# Substitutions in a nanobody against a Paraburkholderia peptide synthase

The target is a siderophore-related non-ribosomal peptide synthase from Paraburkholderia, possibly a single domain of it.

Target sequence: MNGEVTELRDHAFARAAEANAHKDAESTELSAAIRCEAATRARVAISHQRLLRQRALVHGLAVGGVDQSFARHCLQGLEDSFHALSLIWEMRLHKLDALLDSEAR

Starting nanobody, numbered sequentially along the chain: QVQLQESGGGLVQPGGSLRLSCSASGSTSRILGMGWYRQALGKQRELVANIPLSGEINYIDSVKGRFTISRDNAKNMVYLQMNSLKPEDTAVYFCNAEAISAYRSSGSEEYWGQGTQVTVSS

Modelled complex:
Amino acid sequence: MNGEVTELRDHAFARAAEANAHKDAESTELSAAIRCEAATRARVAISHQRLLRQRALVHGLAVGGVDQSFARHCLQGLEDSFHALSLIWEMRLHKLDALLDSEAR
Amino acid sequence: QVQLQESGGGLVQPGGSLRLSCSASGSTSRILGMGWYRQALGKQRELVANIPLSGEINYIDSVKGRFTISRDNAKNMVYLQMNSLKPEDTAVYFCNAEAISAYRSSGSEEYWGQGTQVTVSS
């Protein structure tokens, strides 16, 4: 029985397993970043559509000569909510871009 | 930064058709929506149609049933098919994109093309 050959094979397996674990962790982090970006994008899209509808309402009231002060107040609230979501989305896009760039190396 | 380039404008007789194209380049992954505006001589720029990220397409009433906006995400292109053209459709047509911006208090920034002239006359 050659114990030296067996020990060399065991060391090679350990190094390969460590390399695979690093690859799997990077792939998992990328997959999570993809899902997080997609989820945030969907929330941003909904918030943006509400903003577009409120902008159209404010415009229509102004053209019709109707008091738009309440509608403008609501618009400000929607703009504030949208702004907060867009900052989160920007962070998620930056994270995803960084992971994709390191993957291409 | 998003850059927009329009094409497809021209001179056409009443009842005719034109197809406008808009190519987007740059930071296109950040686009919230794209659309077409028009500005007739002596008038304010007005929305014609838009297609936001949500997919809820909007048209102004005067073009409904005659104009169709569509998007090709793979090519970053937006199109405006204009049918049954009328003299009152005469204007410079501008492509527009809205994109998120961390540097704006509103959370977004608008980008515009240079415009393409559409003239409808007999």

All structures and outcomes here are computational predictions, untested by experiment.

## Round 1: G33A/A99V

With G33A in CDR1 and A99V in CDR3, predicted affinity is higher than for the starting design. Neither original residue holds a steady contact with the target. Ala33 now grazes target His48, while Val99 still makes no lasting contact. The slightly larger side chains may steady the loops, but the contacts explain little. The pair is carried forward as the incumbent.

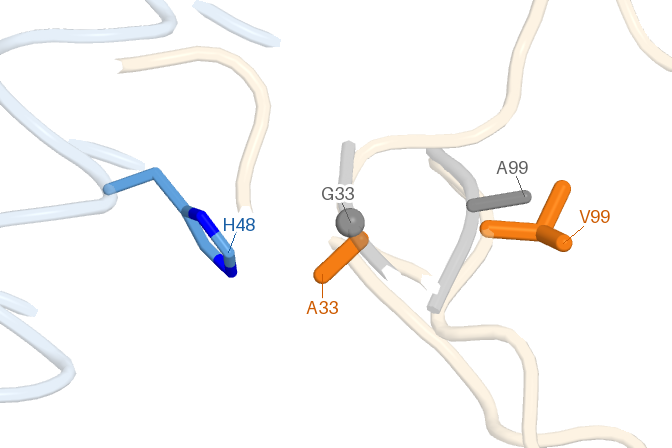
G33A/A99V near target His48, with old side chains in gray, new ones in orange and target residues in blue. Only one of the repeated predictions is pictured each time, with dashes for its possible hydrogen bonds; only those that persist from model to model count as bonds in the text.

## Round 2: R30Y/S106P

R30Y in CDR1 and S106P in CDR3 have a strongly negative predicted effect. In the incumbent, binder Arg30 lies against target Leu93 and forms a salt bridge with Asp97, while binder Ser106 only brushes target Arg55, Glu79 and Phe82. The variant cannot be placed with confidence. Tyrosine removes a positive charge and proline restricts the backbone, so either could be responsible. The incumbent stays.

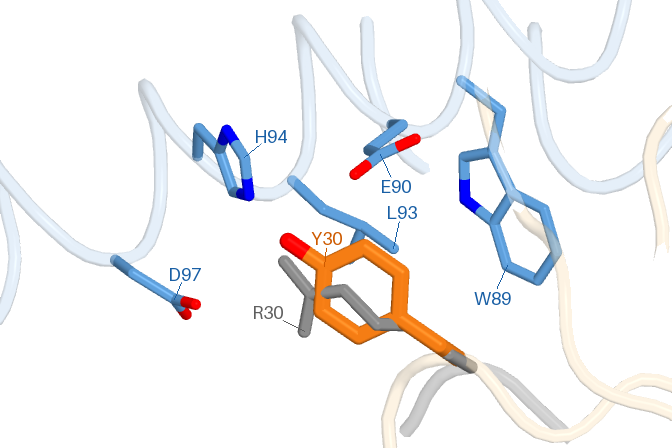
R30Y with target Trp89, Glu90, Leu93, His94 and Asp97.

## Round 3: L32I/R104G

Combining L32I in CDR1 with R104G in CDR3 gives a much poorer predicted binder, which is dropped. Ile32 meets the same target residues as the leucine: His48, Phe82 and Trp89. Gly104 loses the backbone hydrogen bond that the arginine makes to target His83, and binder Arg30 loses its salt bridge to target Asp97. A backbone bond needs no particular side chain, so glycine may act by loosening the loop, although a contribution from isoleucine cannot be excluded.

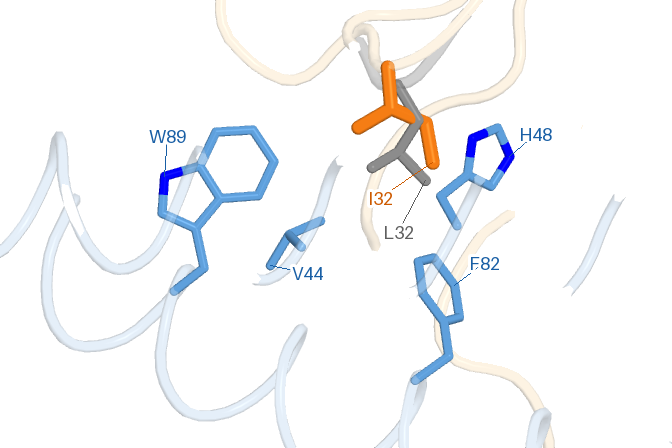
L32I with target Val44, His48, Phe82 and Trp89.

## Round 4: S54N/S106N

Under S54N in CDR2 and S106N in CDR3, the modelled interface deteriorates sharply. Binder Ser54 normally sits against target Gln49 and hydrogen-bonds to it, whereas binder Ser106 is peripheral. With both asparagines, no reliable binding mode emerges. Asparagine can also form hydrogen bonds, but it may be too bulky for the close approach to Gln49. Neither substitution is kept.

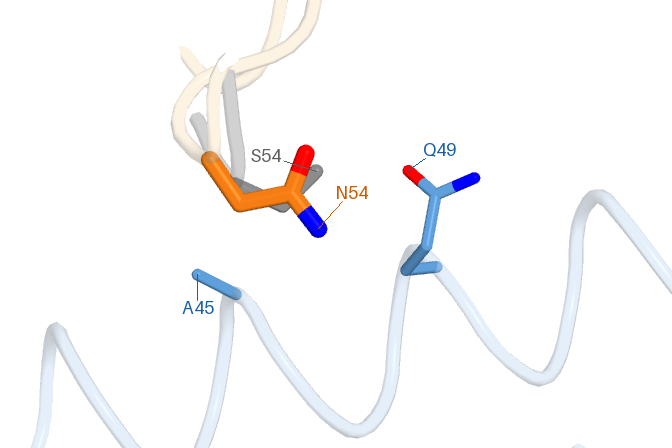
S54N with target Ala45 and Gln49.

## Round 5: S29R/I100A/S105R

S29R in CDR1, together with I100A and S105R in CDR3, makes a better predicted binder. Where binder Ser29 only skims target Trp89 and Leu93, Arg29 rests on Leu93 and takes over the Asp97 salt bridge from binder Arg30. Arg30 pairs with target Glu90, so each of these acidic residues has its own arginine.

Binder Ala100 keeps the isoleucine's contact with target Trp89 but gives up Ser86 and Glu90. Binder Arg105, like the serine, stays at the fringe of target Glu79 and His83. The charge pairing is a plausible source of the gain, though no substitution is isolated. All three enter the incumbent.

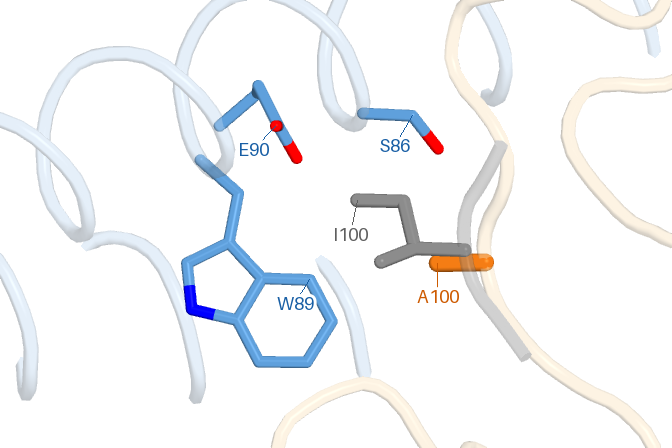
I100A with target Ser86, Trp89 and Glu90.

## Round 6: P52K/E98I/R104S

Predicted affinity is far lower with P52K in CDR2 plus E98I and R104S in CDR3. In the incumbent, binder Pro52 contacts target Leu52, binder Glu98 hydrogen-bonds to target His48 and pairs with Arg55, and the backbone of binder Arg104 bonds to target His83. The variant has no dependable pose and is discarded. Isoleucine cannot supply the polar interactions of glutamate, and lysine brings a charge beside a hydrophobic residue, so several causes are plausible.

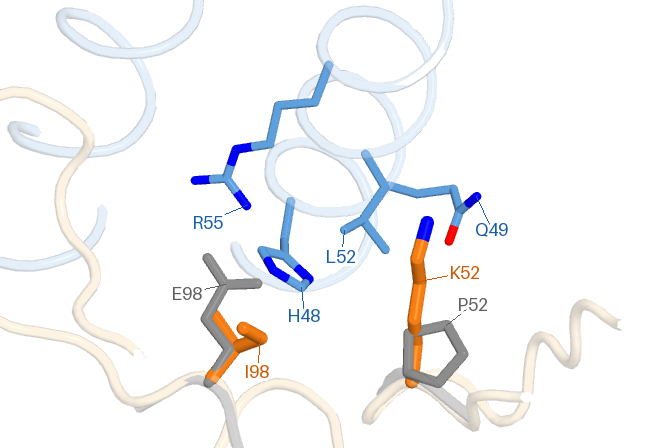
E98I and P52K laid onto the earlier design's pose, with target His48, Gln49, Leu52 and Arg55.

## Round 7: R30L

On its own, R30L in CDR1 has a large negative predicted effect. Leu30 lies against target Trp89, Glu90 and Leu93 but cannot form the arginine's salt bridge to Glu90. CDR2 is also affected: binder Leu53 leaves target Ala45, and binder Ser54 and Glu56 lose, respectively, their packing and hydrogen bond with target Gln49. The charge pair may help position the whole nanobody, a role that hydrophobic contact apparently does not fill. Arg30 is retained.

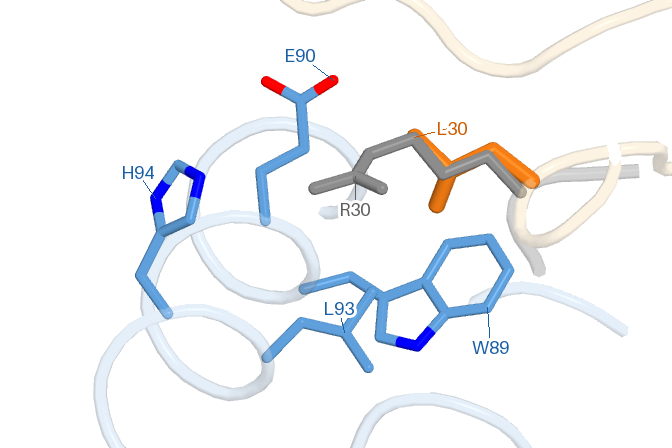
R30L with target Trp89, Glu90, Leu93 and His94.

## Round 8: S106N

S106N alone leaves predicted affinity essentially unchanged. The CDR3 serine lightly touches target Glu79 and Phe82, and the asparagine settles more closely against Glu79 without evident benefit. This tolerance suggests that S54N caused the loss in round 4, although the incumbent has changed since then. Ser106 stays.

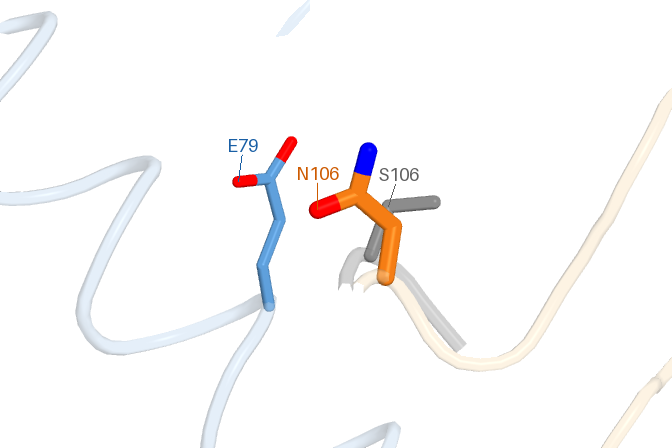
S106N with target Glu79.

## Round 9: L32S/E98D

The modelled interface deteriorates severely with L32S in CDR1 and E98D in CDR3. Both original residues meet target His48, with binder Leu32 also reaching target Phe82 and binder Glu98 reaching target Arg55. The variant's placement is uncertain. Serine removes hydrophobic bulk, and aspartate keeps the charge on a shorter side chain that may not reach its partners. The two effects cannot be separated, and the incumbent stands.

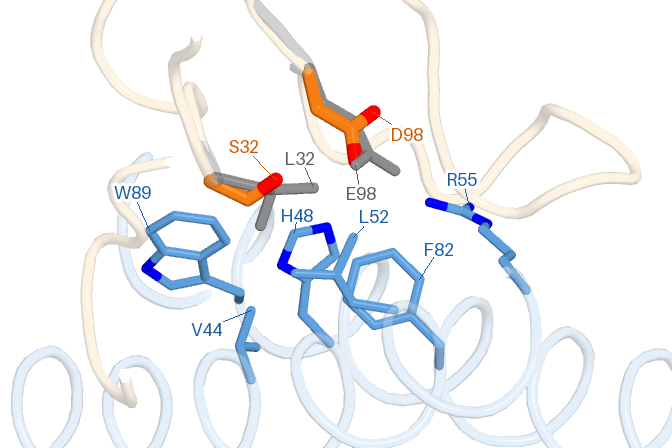
L32S/E98D laid onto the earlier design's pose, with target Val44, His48, Leu52, Arg55, Phe82 and Trp89.

## Round 10: L53M/E56D

The predicted effect of L53M/E56D, both in CDR2, is neutral. Met53 keeps the leucine's contact with target Ala45 and extends to Arg41. Asp56 loses the glutamate's hydrogen bond and packing with target Gln49, as well as its salt bridge to Arg53. Binder Ser54 also stops nestling against target Gln49. Either these contacts contribute little or methionine offsets their loss. The pair is not adopted.

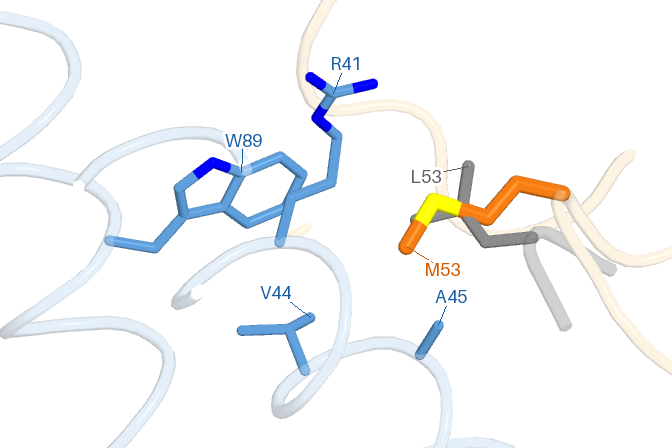
L53M with target Arg41, Val44, Ala45 and Trp89.

## Round 11: R29K/E98Y/S106G

R29K in CDR1 with E98Y and S106G in CDR3 yields a far poorer predicted binder. No trustworthy pose is obtained, and the variant is set aside. Lysine preserves the charge that binder Arg29 offers target Asp97, and binder Ser106 has only marginal contacts to lose. Tyrosine is therefore the likeliest cause, though not isolated: it replaces the acidic group facing target His48 and Arg55 with a bulky, neutral ring.

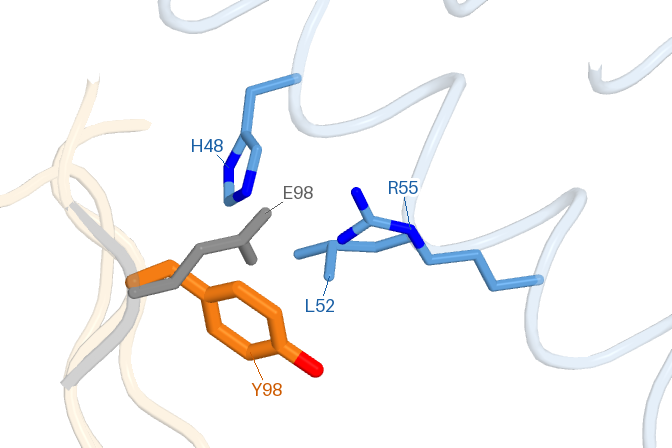
E98Y laid onto the earlier design's pose, with target His48, Leu52 and Arg55.

## Round 12: P52L

P52L in CDR2 improves the modelled interface. The proline contacts only target Leu52, whereas the new leucine spans target Leu52 and Gln49. Binder Ser54 gains contact with target Ala45, and binder Ala102 with target Glu90. The gain comes despite losing the hydrogen bond from binder Glu56 to target Gln49 and the salt bridge from binder Glu98 to target Arg55. A longer hydrophobic side chain probably covers this part of the helix better. The variant becomes the incumbent.

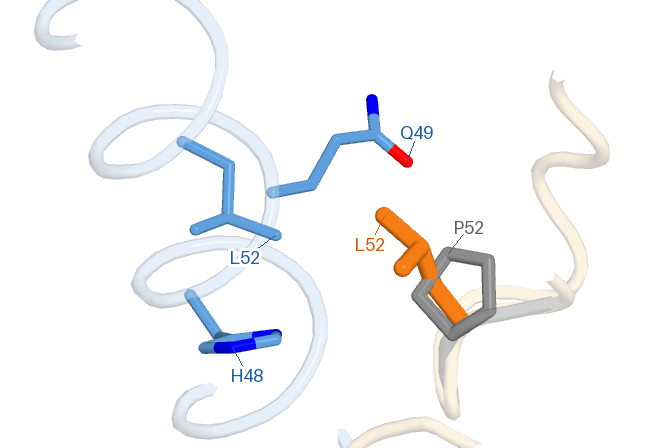
P52L with target His48, Gln49 and Leu52.

## Round 13: R30T/L52G

For R30T in CDR1 and L52G in CDR2, predicted affinity is much lower. Thr30 touches target Trp89 in place of the arginine's Glu90 salt bridge and Leu93 contact. Gly52 makes no steady contact, and binder Ser54 loses its packing against target Ala45 and Gln49. Binder Arg29 returns to target Leu93 and binder Glu98 to target Arg55, but this does not compensate. Both substitutions remove side chains that earlier rounds favor, so both may contribute. Neither is kept.

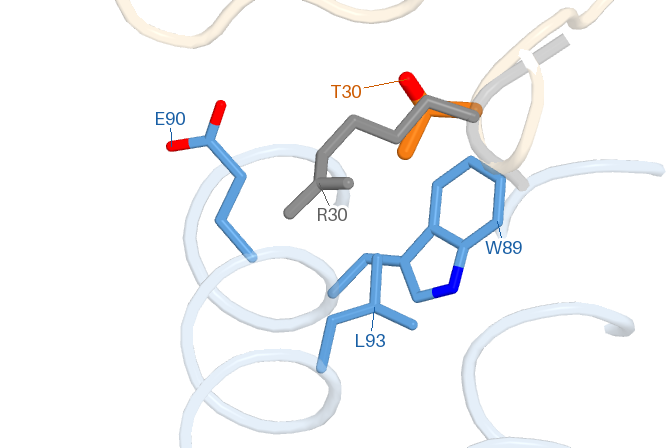
R30T with target Trp89, Glu90 and Leu93.

## Round 14: S106D/G107F

The CDR3 pair S106D/G107F is about as good a predicted binder as the incumbent. Position 106 trades a faint contact with target Phe82 for one with Arg55. Phe107 lies against target Phe82 and His83, which the glycine only grazes. However, binder Arg104 loses its backbone bond to target His83, and binder Ala102 shifts from target Glu90 to Ser86. The added aromatic contact may be cancelled by this rearrangement. The incumbent is unchanged.

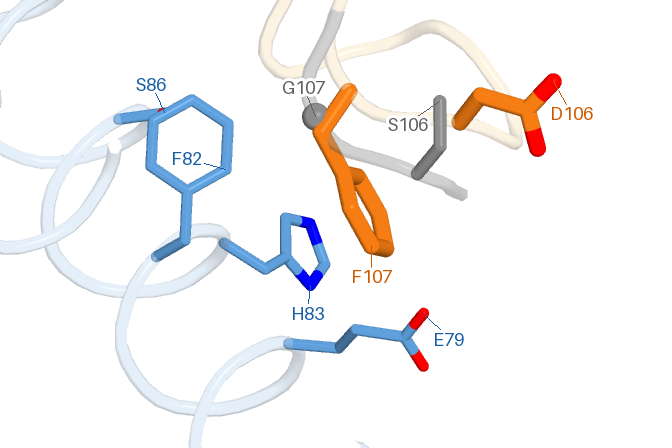
G107F and S106D with target Glu79, Phe82, His83 and Ser86.

## Round 15: L32F/L52V

L32F in CDR1 and L52V in CDR2 produce a strongly negative predicted effect. The binder's two leucines normally cover target His48 and Phe82 from position 32, and target Gln49 and Leu52 from position 52. The variant finds no convincing pose and is dropped. Both replacements are hydrophobic, which suggests that shape matters: phenylalanine may crowd its site, or valine may fall short.

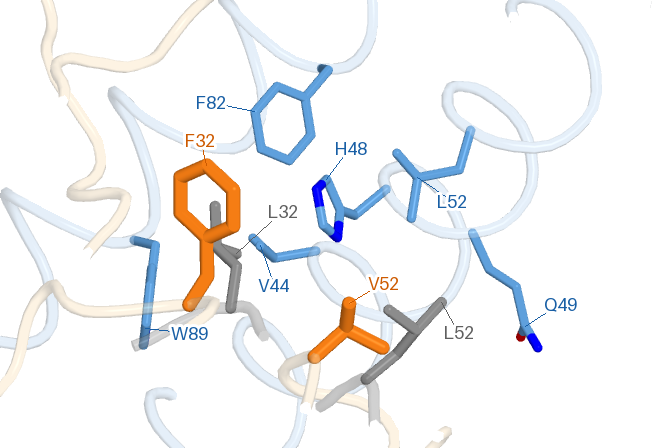
L32F/L52V with target Val44, His48, Gln49, Leu52, Phe82 and Trp89.

## Round 16: R30F/R104G

With R30F in CDR1 and R104G in CDR3, predicted affinity is lower. Phe30 covers target Trp89, Glu90 and Leu93 without a salt bridge, and Gly104 loses the backbone bond to target His83. Binder Ala102 leaves target Leu87 and Glu90, and binder Ser54 loses packing with target Gln49. New contacts join binder Arg29, Leu53 and Glu56 to target Leu93, Trp89 and Gln49, respectively. These may soften the loss, but the incumbent remains ahead.

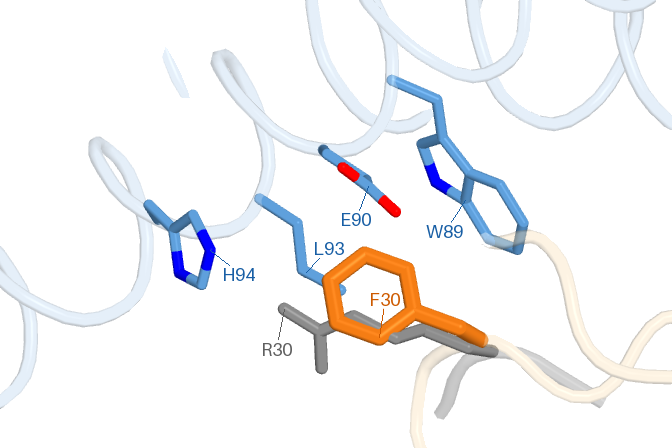
R30F with target Trp89, Glu90, Leu93 and His94.

## Round 17: L32F/E98K/S106R

The modelled interface deteriorates markedly with L32F in CDR1 plus E98K and S106R in CDR3. The variant cannot be positioned reliably and is not retained. Phenylalanine enlarges the side chain facing target His48 and Phe82. Lysine replaces the glutamate that accepts a hydrogen bond from His48, and both it and the new arginine put positive charge near target Arg55. Crowding and repulsion are both possible causes.

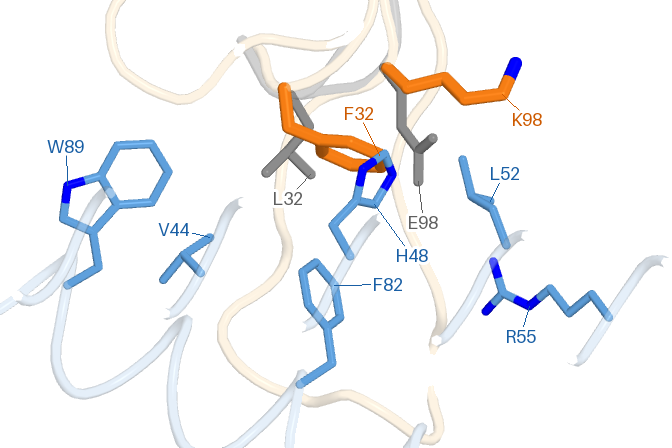
L32F and E98K laid onto the earlier design's pose, with target Val44, His48, Leu52, Arg55, Phe82 and Trp89.

## Final design

The best design is the incumbent from round 12, carrying S29R/G33A/P52L/A99V/I100A/S105R. It is a far better predicted binder than the starting nanobody, and its interface is modelled with confidence.

Final sequence: QVQLQESGGGLVQPGGSLRLSCSASGSTRRILAMGWYRQALGKQRELVANILLSGEINYIDSVKGRFTISRDNAKNMVYLQMNSLKPEDTAVYFCNAEVASAYRRSGSEEYWGQGTQVTVSS

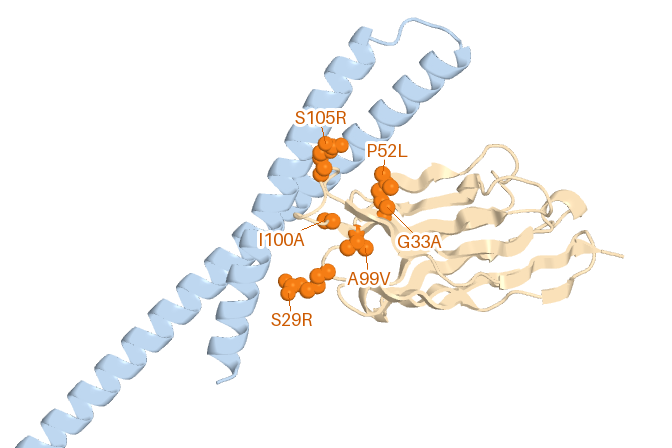
The final complex, with the target in pale blue, the binder in pale orange and side chains that differ from the start as orange spheres.

## What the predictions favor

On this helical surface, the predictions favor arginines at binder positions 29 and 30, paired with target Asp97 and Glu90. The evidence is strongest for Arg30, where leucine alone causes a large predicted loss. They also favor leucine at binder position 52, covering target Gln49 and Leu52, the only gain traced to a single substitution.

Around target His48, the preferred binder residues are Leu32, which also meets target Phe82, and Glu98. Every variant altering either fares much worse, though always with other substitutions present. Glu98 appears to serve mainly through His48, since its salt bridge to target Arg55 is dispensable. A small hydrogen-bonding Ser54 suits target Gln49, alanines at binder positions 100 and 102 suffice against target Trp89, Leu87 and Glu90, and Arg104 supplies a backbone bond to target His83.

Binder positions 53, 56, 106 and 107 accept some changes without predicted benefit. The predictions argue against removing the charge at 30, replacing the leucines at 32 and 52, shortening, neutralizing or reversing Glu98, and, more tentatively, enlarging Ser54 or placing glycine at 104.